Nanobody variants against a receiver domain from Flavobacterium

One lysine stands out at this site: it sits just before a proline near the end of the target's chain, and in receiver domains it is highly conserved beside the pocket where phosphorylation takes place. Around it lie acidic and aromatic side chains, and next to them a helix that shows both isoleucines and lysines. The target is a response regulator receiver domain-containing protein from Flavobacterium, and the binder is a nanobody.

Everything below, shapes and outcomes alike, was computed by a structure prediction model, not measured, and real binding may differ.

Target sequence: MKKSVLIIDNDPIYRTISQKIIEKLDLAETIFVEKNGYTAIDFIINVLATKSKLPEIIFLDIEMPVMNGWEFMDEYCKIENTLLTGIEIYIVSSSISQVDKDKAKSYSEIKDFISKPLTIENLKTILG
Starting nanobody: EVQLVESGGGLVQAGGSLRLSCVASGISISELILAWYRQPPGNERDWVATIYEDMTDYADSVKGRFTVSRDNAKNTLYLQMNSLEPEDTATYYCWDQWNDIWGQGTLVTVSS

Residues are numbered sequentially along each chain as shown, not by an antibody scheme. The model gave no confident placement of the starting nanobody on the target, so its contacts could not be read. Each variant was compared with the best design so far and replaced it only if its predicted binding was better.

1. Summary line: D57S, Q97N and W98Y together, and predicted binding to the target. Direction: downward. Asp57 sits in CDR2 of the binder, Gln97 and Trp98 in CDR3. The mutations removed a negative charge, shortened an amide side chain and exchanged one aromatic ring for another. Neither the old nor the new side chains had a trustworthy position on the target, so the drop could not be explained or assigned to any one of the three. The starting design stayed in place.

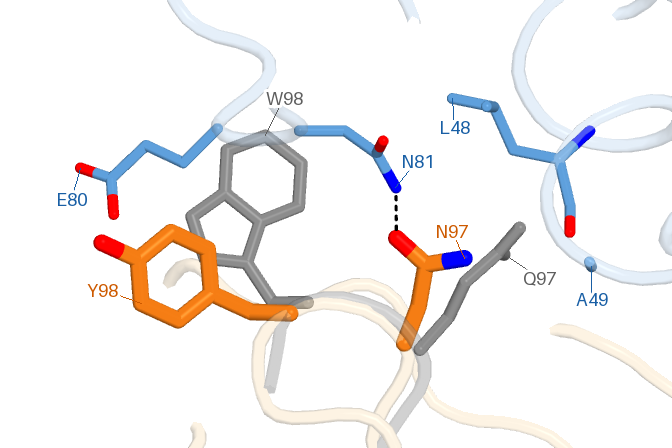
Q97N and W98Y on the binder, old side chains in gray and new ones in orange, near the target's Leu48, Ala49, Glu80 and Asn81 in blue, with the old binder laid onto the new pose. In every panel, a dashed line is a polar contact in that particular model; some don't hold up in repeat predictions, and the text doesn't count them.

2. Scoring E53R suggested poorer predicted binding to the target. Residue 53 lies in CDR2, and the mutation turned a negative side chain into a positive one. That is a complete reversal of charge, but with no reliable placement before or after, there was no partner on the target to tie it to. Glu53 was kept.

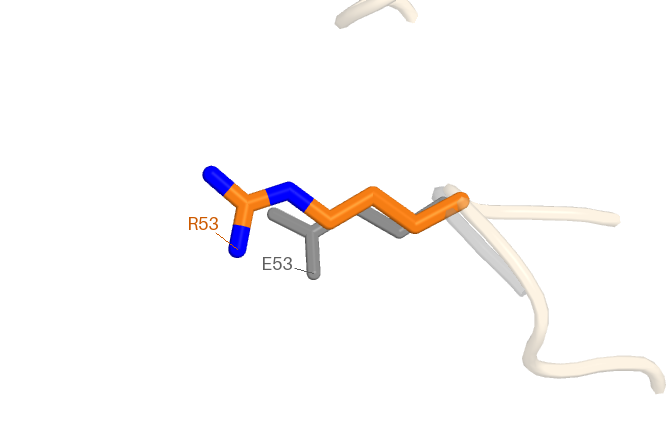
E53R on the binder, old binder laid onto the new pose, with no target residue close enough to be drawn.

3. If I had to sum up E31S, I33L and W95F together in a word, it'd be neutral, as a prediction. Glu31 and Ile33 belong to CDR1, Trp95 to CDR3. The set removed a charge, reshaped an aliphatic side chain and replaced a large aromatic one with a smaller one. The model still found no dependable pose, so effects that cancelled could not be told from effects that were absent. None of the three was carried forward.

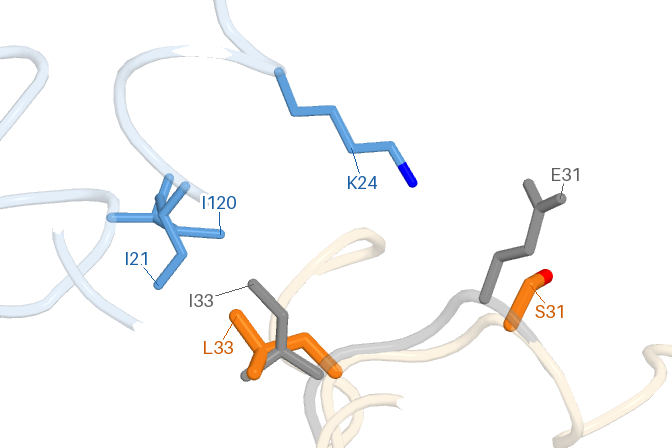
I33L and E31S on the binder, with the target's Ile21, Lys24 and Ile120.

4. The variant with L32G, I33V and M55L was scored against the best design so far, and its predicted binding was judged far better. Positions 32 and 33 are in CDR1 and 55 is in CDR2. Now there was a pose to read: Val33 lay against the target's Ile21 and Ile120, and Leu55 against Thr16, Ile17 and Lys20, while Gly32 had no steady contact. Small aliphatic side chains probably suit this partly greasy helix, though the gain belongs to the three mutations jointly. All three were carried forward.

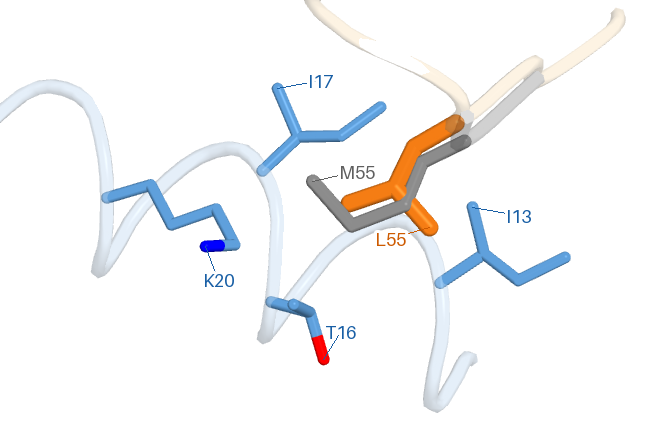
M55L on the binder, with the target's Ile13, Thr16, Ile17 and Lys20.

5. I'd call W95F a clear loser for predicted binding to the target; the fall was large. In the best design so far, Trp95 of CDR3 rested against the target's Thr119. Phe95 kept no lasting contact there. Phenylalanine is smaller than tryptophan, so it may simply have failed to fill the same space. Trp95 was retained.

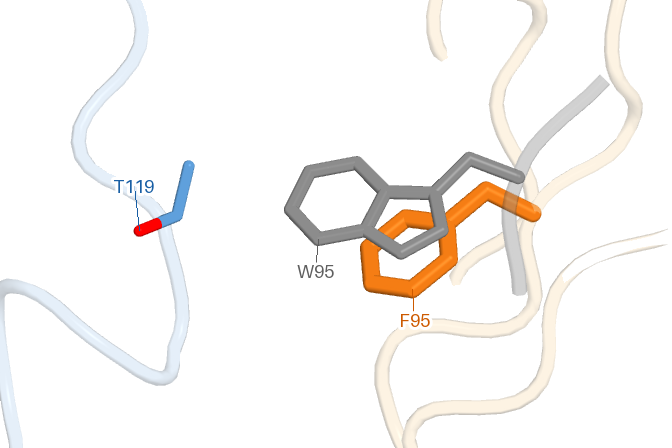
W95F on the binder, with the target's Thr119.

6. Summary line: L55Y and predicted binding to the target. Direction: downward, and steeply. Leu55, in CDR2, had been covering the target's Thr16, Ile17 and Lys20. With tyrosine there, the model no longer offered a confident arrangement, so the new side chain's contacts could not be read. A bulkier ring with a polar hydroxyl was perhaps a poor replacement for a compact aliphatic group. Leu55 stayed.

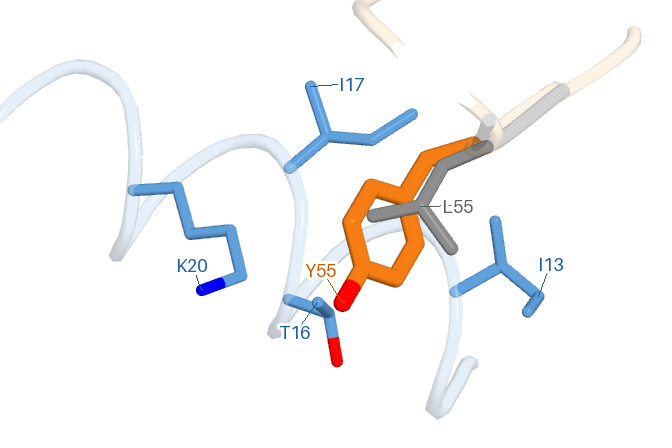
L55Y on the binder, with the target's Ile13, Thr16, Ile17 and Lys20.

7. Scoring Y52H, L55M and W98Y together suggested much poorer predicted binding to the target. In the best design so far, Tyr52 of CDR2 touched the target's Lys20 and Ile21, Leu55 covered Thr16, Ile17 and Lys20, and Trp98 of CDR3 met Lys24, Leu25 and Ile120. All of this was lost from view when the confident pose disappeared. Three contact positions had changed at once, so the blame could not be divided. All three original residues were kept.

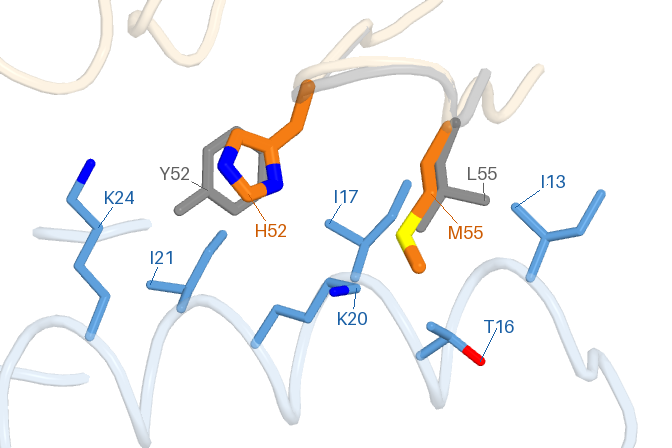
Y52H and L55M on the binder, the variant laid onto the earlier design's pose, with the target's Ile13, Thr16, Ile17, Lys20, Ile21 and Lys24.

8. If I had to sum up L55G in a word, it'd be worse, and by a wide margin, as a prediction. The mutation removed the whole side chain that had lain over the target's Thr16, Ile17 and Lys20 from CDR2. No confident pose survived. Glycine has nothing with which to cover a nonpolar surface, which probably accounts for much of the loss. Leu55 remained.

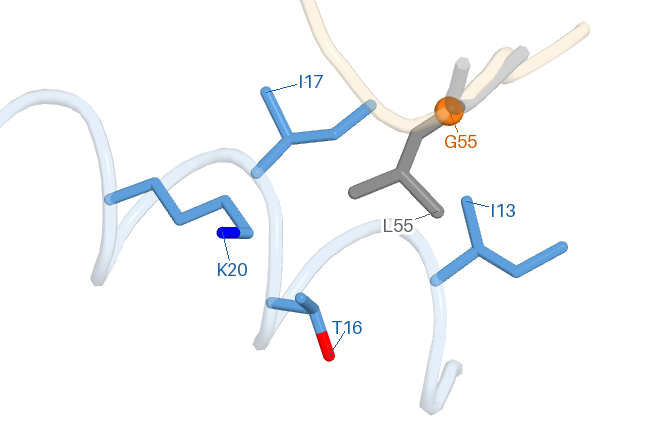
L55G on the binder, the variant laid onto the earlier design's pose, with the target's Ile13, Thr16, Ile17 and Lys20.

9. The D57Q variant was scored against the best design so far, and its predicted binding was judged far worse. Asp57, in CDR2, had touched the target's Ile13 while sitting near Asp11, a residue of the same charge. Gln57 had no charge and reached Tyr14 and Ile17 instead. On paper that looks like an improvement, and the contacts do not explain the result. Asp57 was kept.

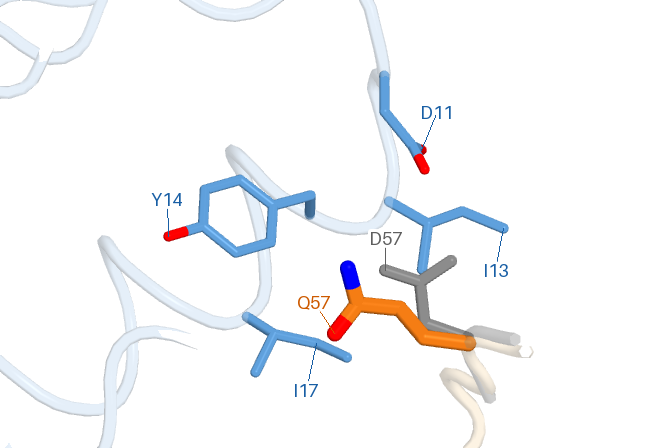
D57Q on the binder, with the target's Asp11, Ile13, Tyr14 and Ile17.

10. I'd call D57Y a winner for predicted binding to the target. Where Asp57 had faced the like charge of the target's Asp11 and touched Ile13, Tyr57 lay against Asp11, Tyr14 and Lys116, with a hydrogen bond to Lys116. Loss of the negative charge cannot be the whole reason, since D57Q had removed it too; tyrosine's broader nonpolar surface probably contributed. The mutation was carried forward.

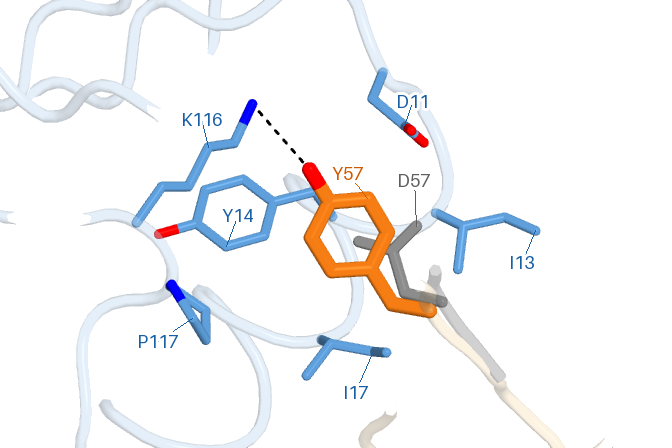
D57Y on the binder, with the target's Asp11, Ile13, Tyr14, Ile17, Lys116 and Pro117.

11. Summary line: W98D and predicted binding to the target. Direction: upward, by a large step. Trp98, in CDR3, had been lying against the target's Lys24 and Leu25. Asp98 gave up that broad contact and formed a salt bridge with Lys24. Elsewhere, Val33 gained a contact with Lys24 and Tyr52 one with Ile17. Opposite charges are a natural match, which may be why the smaller side chain did better here. Asp98 was carried forward.

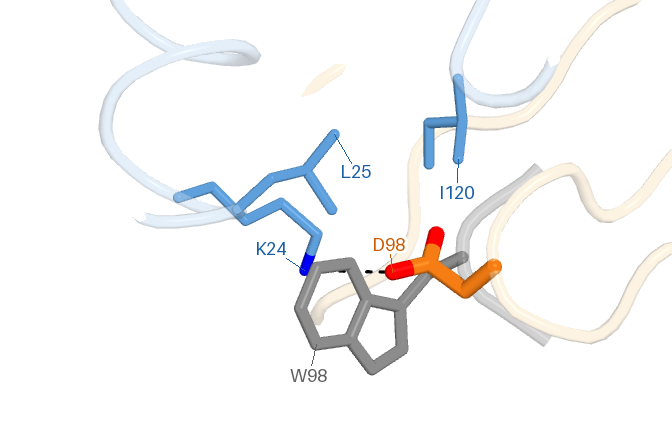
W98D on the binder, with the target's Lys24, Leu25 and Ile120.

12. Scoring Y52K, L55W and Y57L together suggested much poorer predicted binding to the target. All three positions are in CDR2. Tyr52 had touched the target's Ile17, Lys20, Ile21 and Lys24; Leu55 had covered Thr16, Ile17 and Lys20; Tyr57 had met Tyr14, Lys116 and Pro117 and hydrogen-bonded to Lys116. The variant had no confident pose. Y52K did bring a positive charge towards two lysines, an expected mismatch, but its share of the loss was not isolated. None of the mutations was kept.

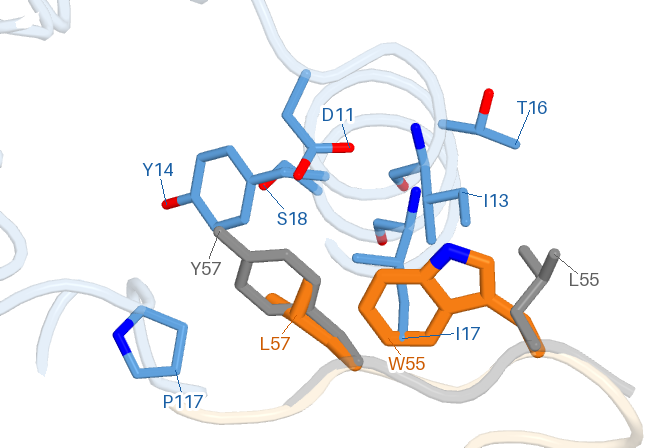
Y57L and L55W on the binder, the variant laid onto the earlier design's pose, with the target's Asp11, Ile13, Tyr14, Thr16, Ile17, Ser18 and Pro117.

13. If I had to sum up E53N in a word, it'd be worse, and heavily so, as a prediction. Glu53, in CDR2, had held a salt bridge with the target's Lys20. Asparagine is polar but uncharged, so it could not replace that pairing, and the confident pose was lost. The missing charge is the likeliest reason. Glu53 stayed.

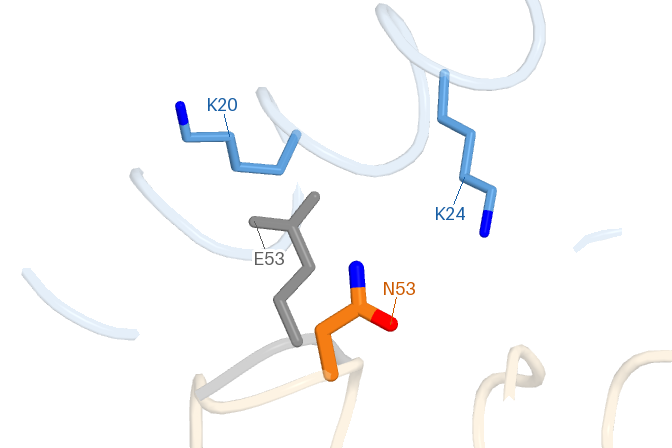
E53N on the binder, with the target's Lys20 and Lys24.

14. The V33N variant was scored against the best design so far, and its predicted binding was judged far worse. Val33, in CDR1, had lain against the target's Ile21, Lys24 and Ile120; Asn33 kept only a marginal touch on Ile21. The hydrogen bond from the backbone of the binder's Glu31 to Lys24 also went. Tyr57 exchanged Pro117 for Asp11, and the binder's Asp60 came near the like-charged Glu63 of the target. A polar amide was probably ill suited to a spot between two isoleucines. Val33 was retained.

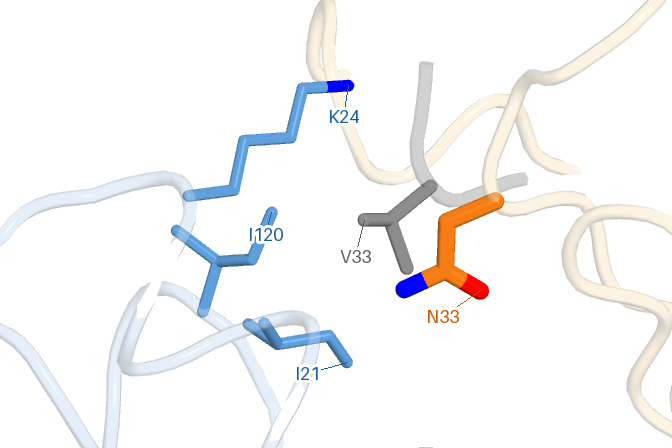
V33N on the binder, with the target's Ile21, Lys24 and Ile120.

15. I'd call Y57M neutral for predicted binding to the target. Tyr57, in CDR2, had touched the target's Tyr14, Lys116 and Pro117 and hydrogen-bonded to Lys116. Met57 gave up the hydrogen bond and the Lys116 contact, kept Tyr14 and Pro117, and added Ile17. The extra nonpolar contact may have made up for the lost polar one. With no gain predicted, Tyr57 stayed.

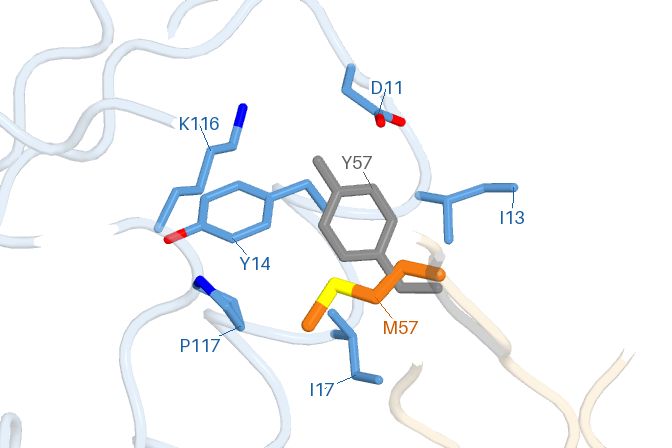
Y57M on the binder, with the target's Asp11, Ile13, Tyr14, Ile17, Lys116 and Pro117.

16. Summary line: E53R, now in the best design so far, and predicted binding to the target. Direction: downward, by a large step. This time there was a contact to lose: the salt bridge from Glu53 in CDR2 to the target's Lys20. Arginine carries the same charge as that lysine, so repulsion probably replaced attraction. No confident pose remained, and Glu53 was kept.

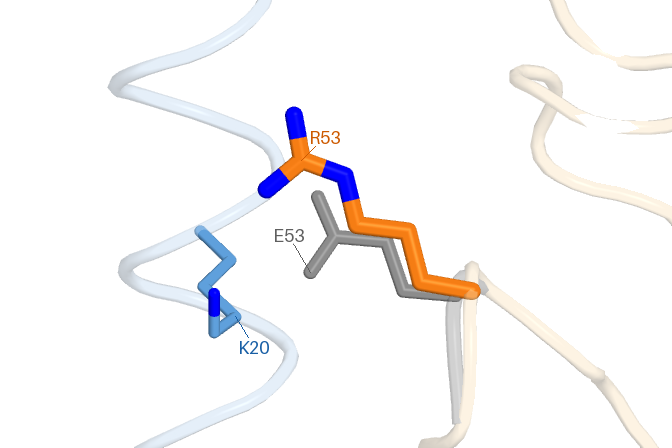
E53R on the binder, the variant laid onto the earlier design's pose, with the target's Lys20.

17. Scoring V33F suggested much poorer predicted binding to the target. Phe33, in CDR1, still touched the same three target residues as Val33 had: Ile21, Lys24 and Ile120. The one recorded loss was elsewhere, where Tyr52 no longer met Ile17. The larger ring may have disturbed its surroundings, but the contacts explain only a little of so large a fall. Val33 stayed.

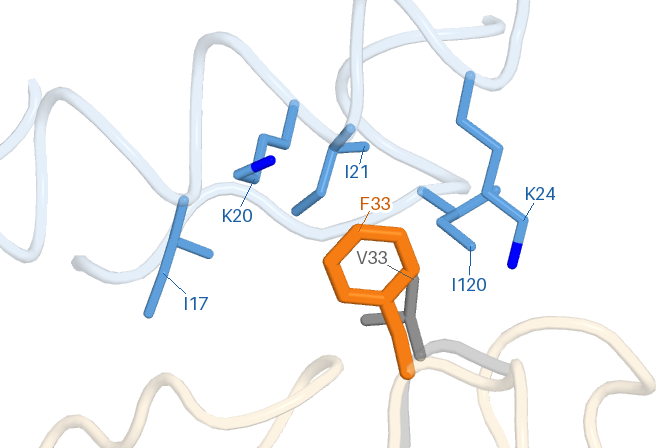
V33F on the binder, with the target's Ile17, Lys20, Ile21, Lys24 and Ile120.

The best design overall was therefore the one reached with W98D. It carries L32G, I33V, M55L, D57Y and W98D, and its predicted binding is far better than that of the start, with a confident pose.

Final nanobody: EVQLVESGGGLVQAGGSLRLSCVASGISISEGVLAWYRQPPGNERDWVATIYEDLTYYADSVKGRFTVSRDNAKNTLYLQMNSLEPEDTATYYCWDQDNDIWGQGTLVTVSS

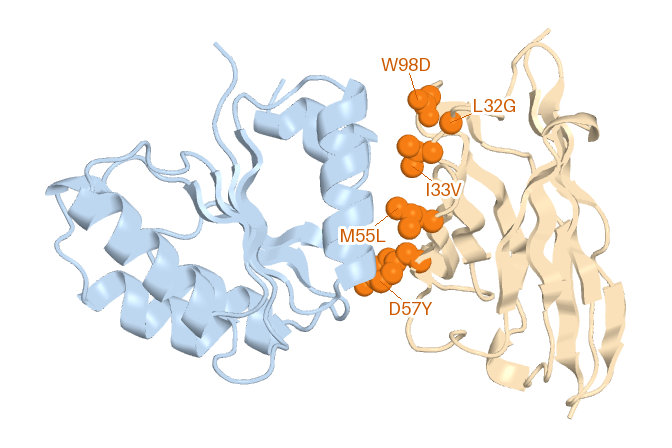
The whole final complex, target in pale blue and binder in pale orange, with the side chains that differ from the start as orange spheres.

What this target wants from a binder, as far as the predictions go, is a nonpolar centre with negative charges placed to meet its lysines. Position 55 favors leucine, over the target's Thr16, Ile17 and Lys20; glycine and tyrosine each failed there alone, while methionine and tryptophan failed only in company. Position 33 favors a small aliphatic side chain such as valine, between Ile21 and Ile120; asparagine and phenylalanine both did badly.

The lysines favor acidic partners: Glu53 for Lys20, where neither asparagine nor arginine would do, and Asp98 for Lys24. Position 57 favors tyrosine, with methionine predicted to be about as good, so the hydrogen bond to Lys116 looks helpful but not essential. Aspartate and glutamine were weaker choices there. Trp95, against Thr119, is best left alone.

Other positions are less certain. Tyr52 touches Ile17, Lys20, Ile21 and Lys24, and Gln97 touches Thr119 and Ile120 and hydrogen-bonds to the backbone of Ile120, but both were changed only alongside other residues. The framework's Trp47, which rests on Pro117, was never varied, and the value of Gly32 was not isolated. The predictions favor avoiding positive charge opposite Lys20, and polar or oversized side chains among the isoleucines.